# Side-chain replacements in a minibinder against the MGS-like domain of carbamoyl phosphate synthase

Target sequence: NELPIEGNVFISVSTEQKEEVRRIAAQLRDLGLTLFGTKGTVETLMQAGIEANLVRKVQEGSPNVIDMVRKGEIRLIINTPVDKQSRLDHYQIMRAAVDYGIPYITTLQAARAAALAIDAIKREKITLEPISHYLSEVE

Starting binder sequence: SEEEKKKIIEELIKILYYNEAKIDKELDKLINSGKSDIEKIKLIQQALQWFGDVQKTFVQSVEEAKS

Predicted structure:
């Protein structure tokens, strides 16, 4: 469940959230993460000059986001379901994320928080070392 | 029955959304707080772990209801 500092991020958001997601996506791209998304999300990101890679919806066949999760190709998922079909895919994607230990974020505020945390980790403002590491060094 | 299973799952969805909204509200307060960057990042990571724990419980409960 650790936040990634590199690798692939899947983003799928509602139409109403596309302006806010552009800001978050730009931040994640600037941090060096590679963006993947469903058609509507990719279209809105590309319109803002943010490069993103298209991934099929679950019911559209392979390869889709579930396939990528199973292959270890996704490090972070941002999915904000708002319609009936999105809600059905929501459970399937959430289950895959839980099974494979991938952070699964369902609100844009949490996505914003994640981007801030990744930024801080990469800027090395915080050393996140477990206490056991320090204890082994004292020996 | 299948109808009882659907009712249970709908209640679980309500609980999931309630907890996610609660965590989201705490994240909003945290982001806008005057805490240091180090303190914020630590608490953000804890809140995101709370998200994960809620989701894990939800997935487990839904799978139990289906069986």
């Amino acid at each position: 469940n650790e936040l990634p500092i590199e690798g692939n991020v899947f983003i799928s958001v509602s139409t109403e959230q596309k302006e806010e997601v552009r800001r978050i996506a730009a931040q994640l791209r600037d941090l060096g993460l590679t963006l993947f998304g469903t058609k509507g999300t990719v279209e809105t990101l590309m319109q803002a000059g943010i490069e993103a890679n298209l991934v099929r919806k679950v019911q559209e066949g392979s390869p889709n986001v579930i396939d990528m999760v199973r292959k270890g190709e996704i490090r972070l998922i941002i999915n904000t379901p708002v319609d009936k079909q999105s809600r059905l895919d929501h459970y399937q994607i959430m289950r895959a994320a839980v099974d494979y230990g991938i952070p699964y974020i369902t609100t844009l505020q949490a996505a914003r928080a994640a981007a801030l945390a990744i930024d801080a980790i990469k800027r090395e403002k915080i050393t996140l070392e477990p206490i056991s590491h320090y204890l082994s060094e004292v020996e | 029955s299948e109808e009882e299973k659907k009712k249970i799952i709908e209640e679980l969805i309500k609980i999931l959304y309630y907890n996610e909204a609660k965590i989201d509200k705490e994240l909003d307060k945290l982001i806008n707080s005057g805490k240091s960057d180090i303190e914020k990042i630590k608490l953000i990571q804890q809140a995101l772990q709370w998200f994960g724990d809620v989701q894990k419980t939800f997935v487990q409960s839904v799978e139990e209801a289906k069986s």

The target is the MGS-like domain of the carbamoyl phosphate synthase large chain from *Methanosphaerula palustris*. The site comprises a helix bearing Y91, M94, R95 and V98, a loop bearing Y104, T106 and T107, and an alanine-rich helix running from Q109, with L3 nearby. The 67-residue binder lays two helices across this surface.

All structures and binding outcomes described here are computed by a model, and none has been measured. Each trial makes one replacement in the working design, the best-ranked sequence up to that point, and is judged against it.

## Trial 1: L48→Y

With L48→Y in binder helix 2, the modelled interface deteriorates, so leucine stays. L48 rests against target L3 and A114. Tyrosine keeps these neighbours, adds target I105 and A110, and hydrogen-bonds to the backbone of A110 and A114. The added contacts bring no advantage, perhaps because a bulky ring with a polar tip fits this nonpolar patch less comfortably.

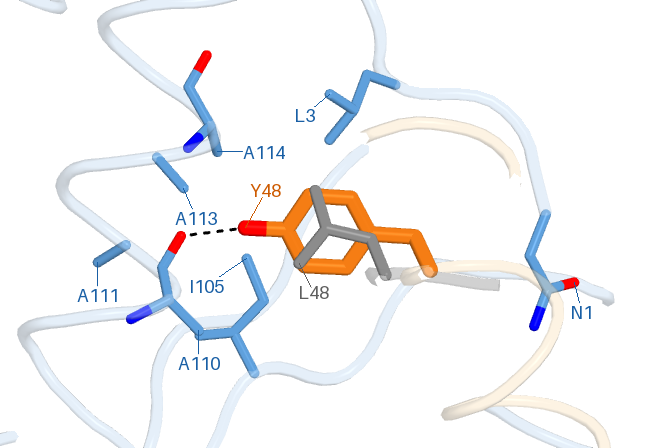
Binder L48→Y, with the old side chain in gray, the new one in orange, and target residues including L3, I105, A110 and A114 in blue. Here and below, any dashes link polar atoms that lie close in one sampled model; the text counts only contacts that most of the models share.

## Trial 2: E20→N

E20→N in binder helix 1 is expected to reduce affinity and is set aside. Glutamate hydrogen-bonds to target T106, whereas the shorter, neutral asparagine only grazes it. Binder L16 also loses target M94, and binder I41 loses target A117. Glutamate's reach, its charge or both may help seat the binder on the loop.

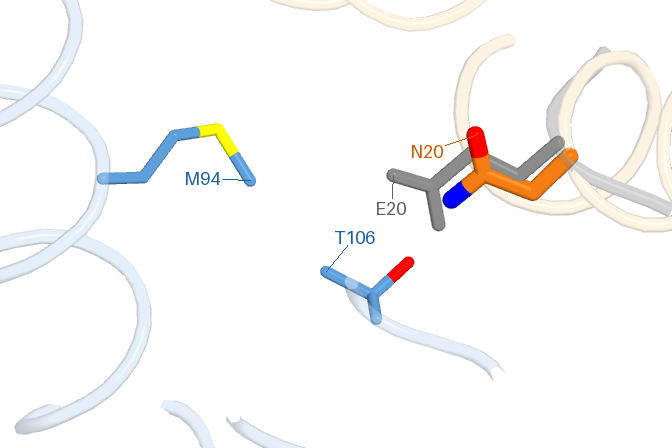
Binder E20→N with target M94 and T106.

## Trial 3: I13→W

I13→W in binder helix 1 comes out ahead in the prediction and enters the working design. Isoleucine has no persistent partner on the target, but tryptophan lies against target R87, H90 and Y91. A salt bridge also forms between binder E10 and target R87. The broad indole probably extends the interface by covering aromatic side chains and the aliphatic stem of arginine.

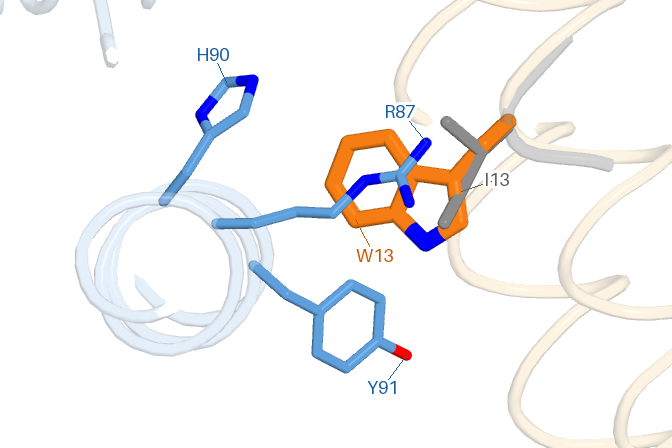
Binder I13→W beside target R87, H90 and Y91.

## Trial 4: F51→E

F51→E in binder helix 2 leaves predicted affinity about the same, and phenylalanine is retained. A nonpolar contact with target A110 gives way to a hydrogen bond with target T106, while binder L16 loses target M94. The polar gain may roughly offset the lost packing.

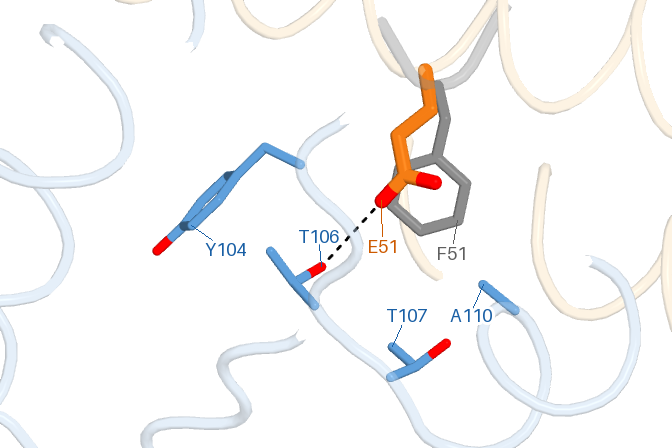
Binder F51→E with target Y104, T106, T107 and A110.

## Trial 5: L30→I

The modelled interaction gets stronger with L30→I in binder helix 1, which is carried forward. Neither side chain makes lasting contact with the target. Elsewhere, binder E20 gains packing against target T107, while binder D24 and F51 lose their packing against target Q109 and A110, respectively. These shifts do not explain the result, although an indirect effect on how the binder helices sit together is possible.

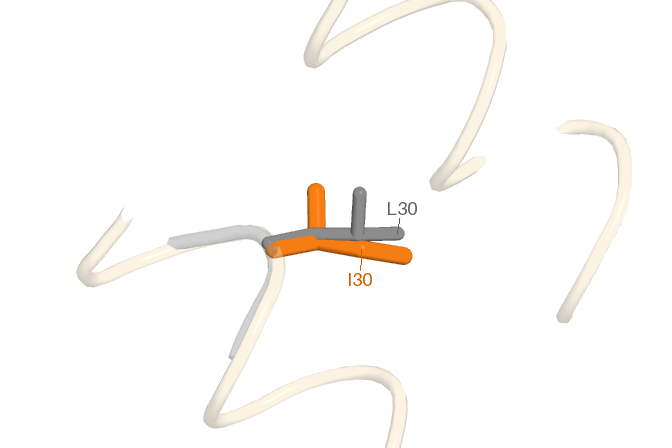
Binder L30→I, with no target residue near enough to be drawn.

## Trial 6: W13→E

W13→E in binder helix 1 comes out behind in the prediction, so tryptophan remains. Glutamate forms a salt bridge with target R87 but gives up the indole's packing against R87, H90 and Y91. Binder E10 loses its own bridge to R87, and binder E20 loses target T107. Taken with the original isoleucine, this suggests that a broad aromatic surface matters more here than a complementary charge.

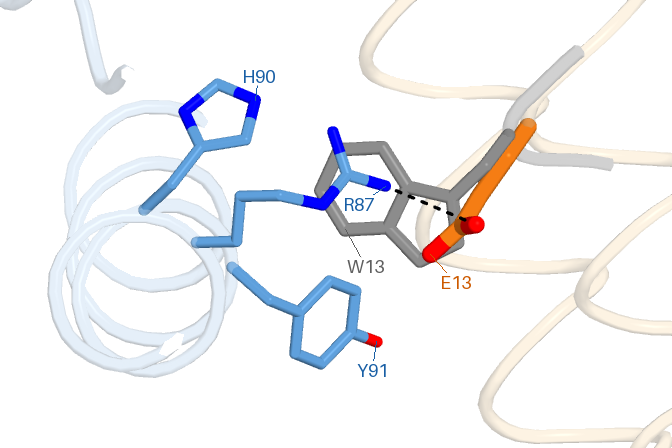
Binder W13→E beside target R87, H90 and Y91.

## Trial 7: K56→R

The modelled interface is essentially unchanged by K56→R in binder helix 2, and lysine stays. Both residues lean on target V98. Each offers an aliphatic stem and a positive tip, which probably makes them interchangeable here.

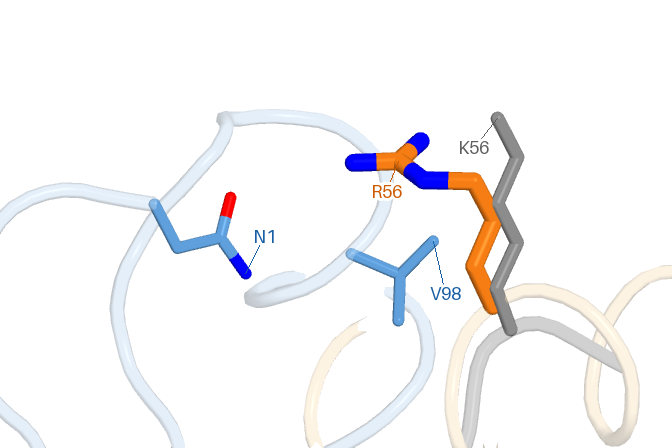
Binder K56→R with target N1 and V98.

## Trial 8: E20→H

With E20→H in binder helix 1, the modelled interaction gets weaker, and glutamate is kept. Histidine preserves the hydrogen bond to target T106, but its packing moves from target T107 to T106. New contacts from binder D24, L48 and F51 to target Q109, I105 and A110, respectively, do not compensate. A hydrogen bond alone therefore seems insufficient: both histidine and asparagine lack the negative charge and flexible reach of glutamate.

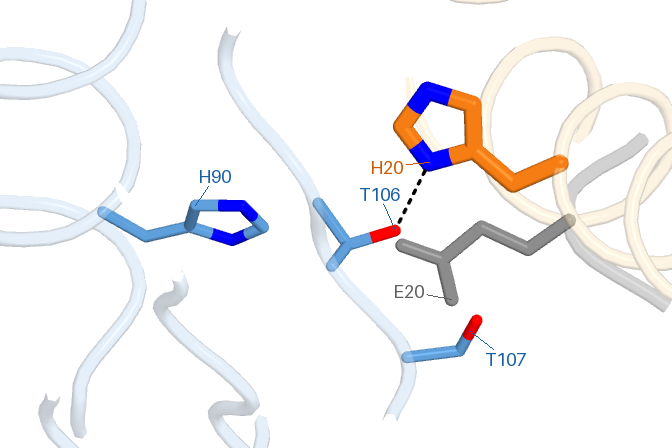
Binder E20→H with target H90, T106 and T107.

## Trial 9: D24→N

D24→N in binder helix 1 comes out about level in the prediction and is not adopted. Like aspartate, asparagine hydrogen-bonds to target T107. It also touches and hydrogen-bonds to target Q109, but binder D28 loses its bond to that residue. Q109 appears simply to exchange partners.

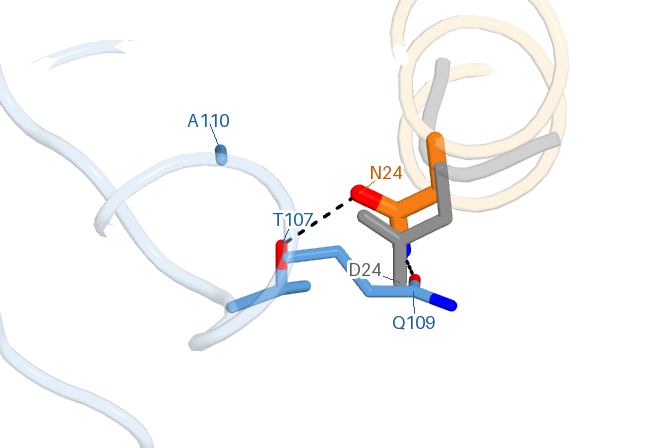
Binder D24→N with target T107, Q109 and A110.

## Trial 10: A65→V

Little change in affinity is expected from A65→V, near the end of binder helix 2, so alanine remains. Neither residue engages the target consistently, and the added methyl groups presumably have no target surface to cover.

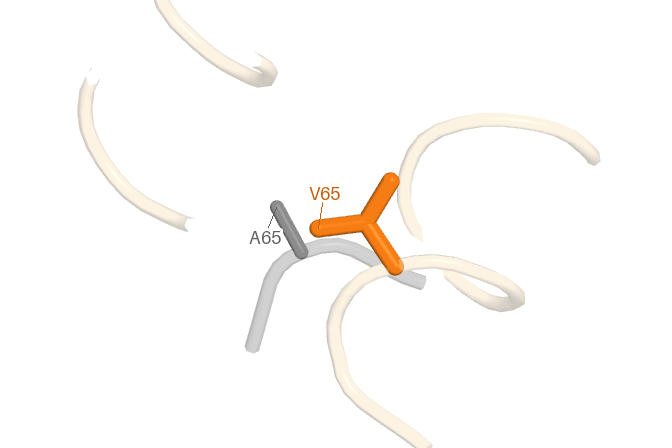
Binder A65→V, with no target residue close enough to appear.

## Trial 11: E63→Y

The modelled interaction holds steady with E63→Y in binder helix 2, and glutamate stays. E63 hydrogen-bonds to target Y91 and forms a salt bridge with target R95, whereas tyrosine merely brushes both. Binder I41 and I44 gain target I121 and A117, respectively, while binder L48 loses target A114. Either these changes balance, or the polar contacts near the helix end contribute little.

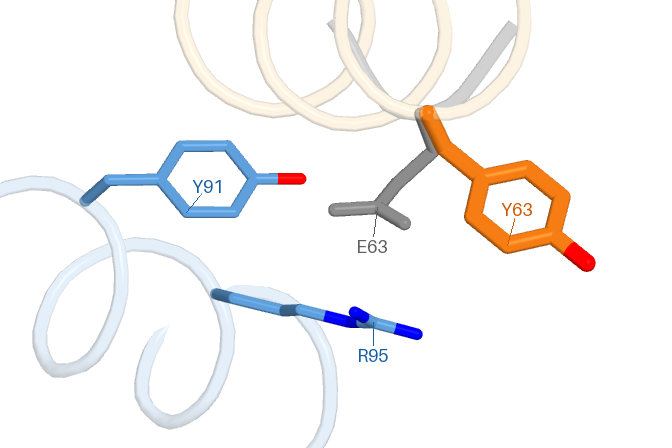
Binder E63→Y beside target Y91 and R95.

## Trial 12: V62→I

V62→I in binder helix 2 has no clear effect on predicted affinity and is not kept. Both branched side chains sit against target Y91. The extra carbon finds no new partner, suggesting that valine is already large enough.

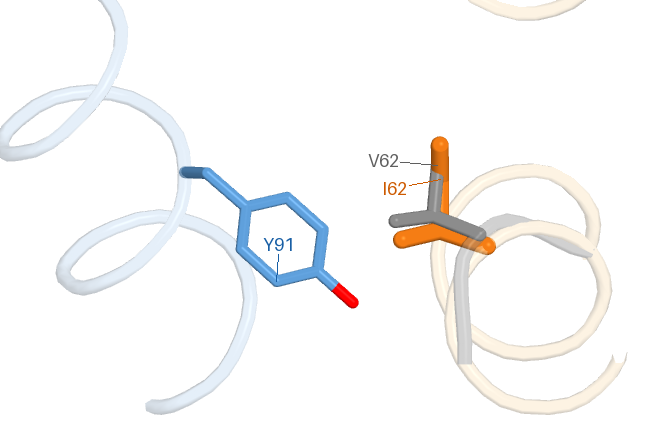
Binder V62→I beside target Y91.

## Trial 13: I41→A

I41→A in binder helix 2 is expected to enhance affinity and joins the working design. Isoleucine contacts target A120, whereas alanine settles against target A117 and I121. Binder I38, I44 and D24 gain packing against target E124, A117 and Q109, respectively. The smaller side chain plausibly lets the binder approach the alanine-rich helix more closely, bringing other residues into contact.

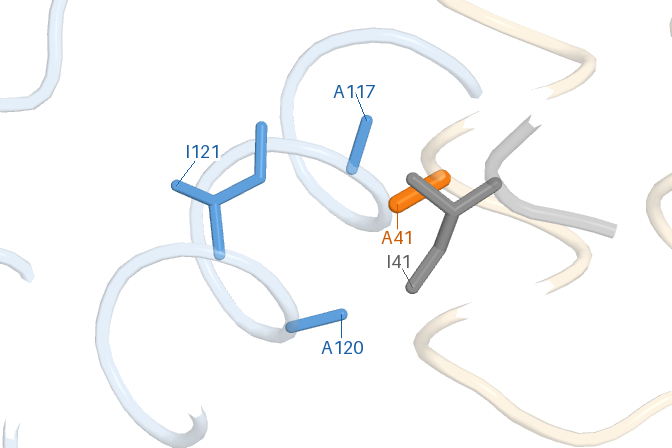
Binder I41→A with target A117, A120 and I121.

## Trial 14: D28→E

With D28→E in binder helix 1, the modelled interface is neither better nor worse, and aspartate is retained. D28 hydrogen-bonds to target Q109, which the longer glutamate only skims. This bond seems to add little, as is common when water can satisfy the same polar groups.

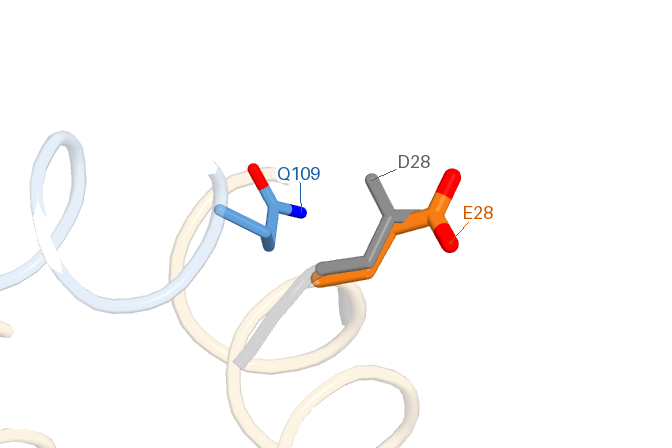
Binder D28→E beside target Q109.

## Trial 15: L27→V

L27→V in binder helix 1 roughly ties with the working design in the prediction, so leucine stays. Leucine meets target A110 and A113, while valine meets target Q109 and A113. Binder D24 loses its contact with Q109. Either aliphatic residue appears to cover this stretch adequately.

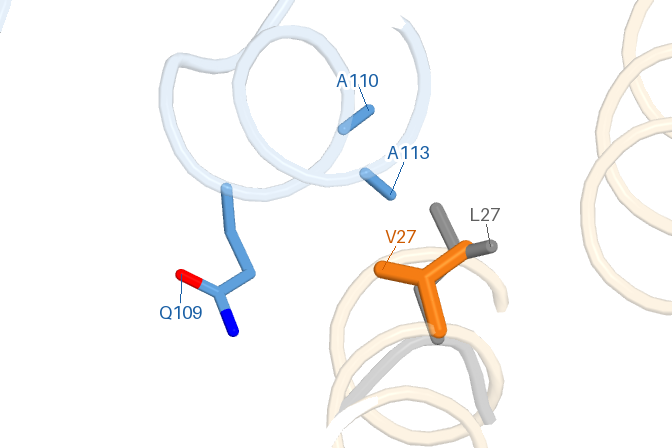
Binder L27→V with target Q109, A110 and A113.

## Trial 16: D37→N

Predicted affinity hardly moves with D37→N in binder helix 2, and the replacement is dropped. Aspartate forms a salt bridge with target R123, whereas asparagine makes only glancing contact with target A120. Binder Q45 gains target L3, and binder L48 loses target A114. The charge pair at this end of the interface appears dispensable.

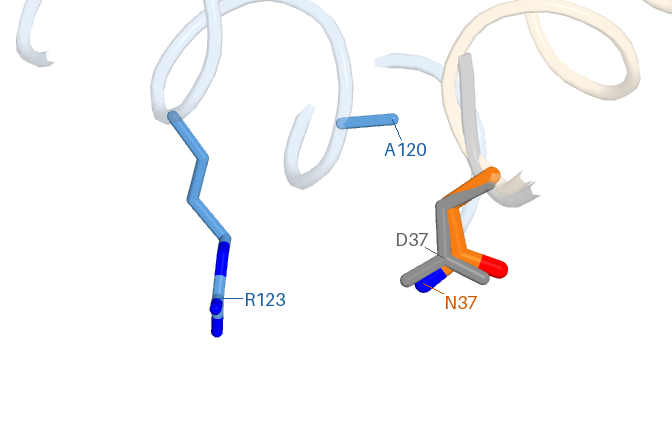
Binder D37→N with target A120 and R123.

## Trial 17: D24→T

D24→T in binder helix 1 leaves the modelled interaction about as strong as before, and aspartate remains. Threonine preserves the hydrogen bond to target T107 and the contact with target Q109, while binder L48 trades target A114 for I105. Aspartate, asparagine and threonine all bond to T107, suggesting that a small polar residue suffices, charged or not.

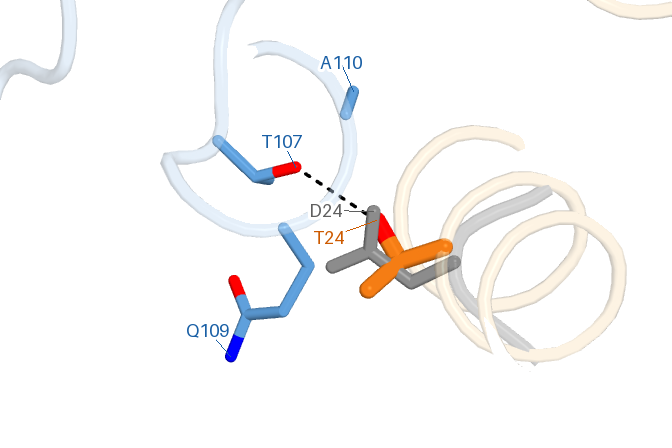
Binder D24→T with target T107, Q109 and A110.

## The design with I13→W, L30→I and I41→A

Final binder sequence: SEEEKKKIIEELWKILYYNEAKIDKELDKIINSGKSDIEKAKLIQQALQWFGDVQKTFVQSVEEAKS

The best design overall carries these three replacements and comes out far ahead of the starting sequence in the prediction. Its interface is modelled with confidence.

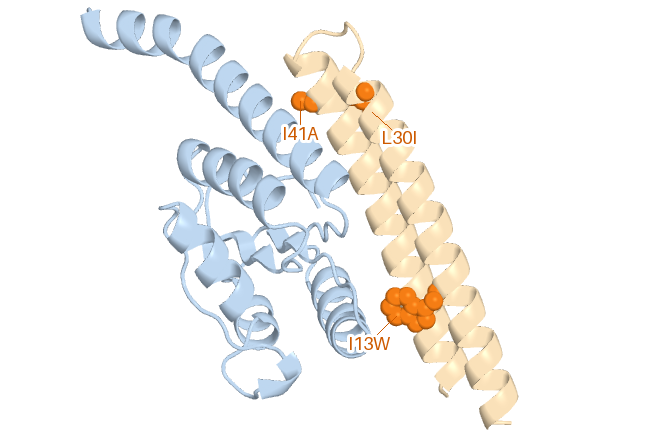
The whole final complex, with the target in pale blue, the binder in pale orange and the side chains from I13→W, L30→I and I41→A as orange spheres.

## What the target wants from a binder

The predictions favor side chains sized to each part of a largely nonpolar surface. Binder position 13 does best with a broad aromatic against target R87, H90 and Y91, position 41 with a small residue against target A117 and I121, and position 48 with leucine against target L3 and A114. Isoleucine is preferred at binder position 30, for reasons the contacts do not reveal.

At the target loop, the predictions favor glutamate at binder position 20, facing T106 and T107, and accept several small polar residues at position 24. In the final model, binder Q55 bonds to the backbone of target Y104, binder L16, F58 and V59 gather around target M94, and binder I31 and I44 meet target A113. The preferences of these residues remain untested.

The replacements to avoid are tyrosine at binder position 48, asparagine or histidine at 20, and glutamate at 13, along with a return to isoleucine at 13 or 41. The polar contacts of binder D28, D37 and E63 can each be given up with little predicted cost, and the replacements tried at 27, 51, 56, 62 and 65 are about neutral. An added hydrogen bond or salt bridge does not by itself raise predicted affinity, and fit to the local surface appears to matter more.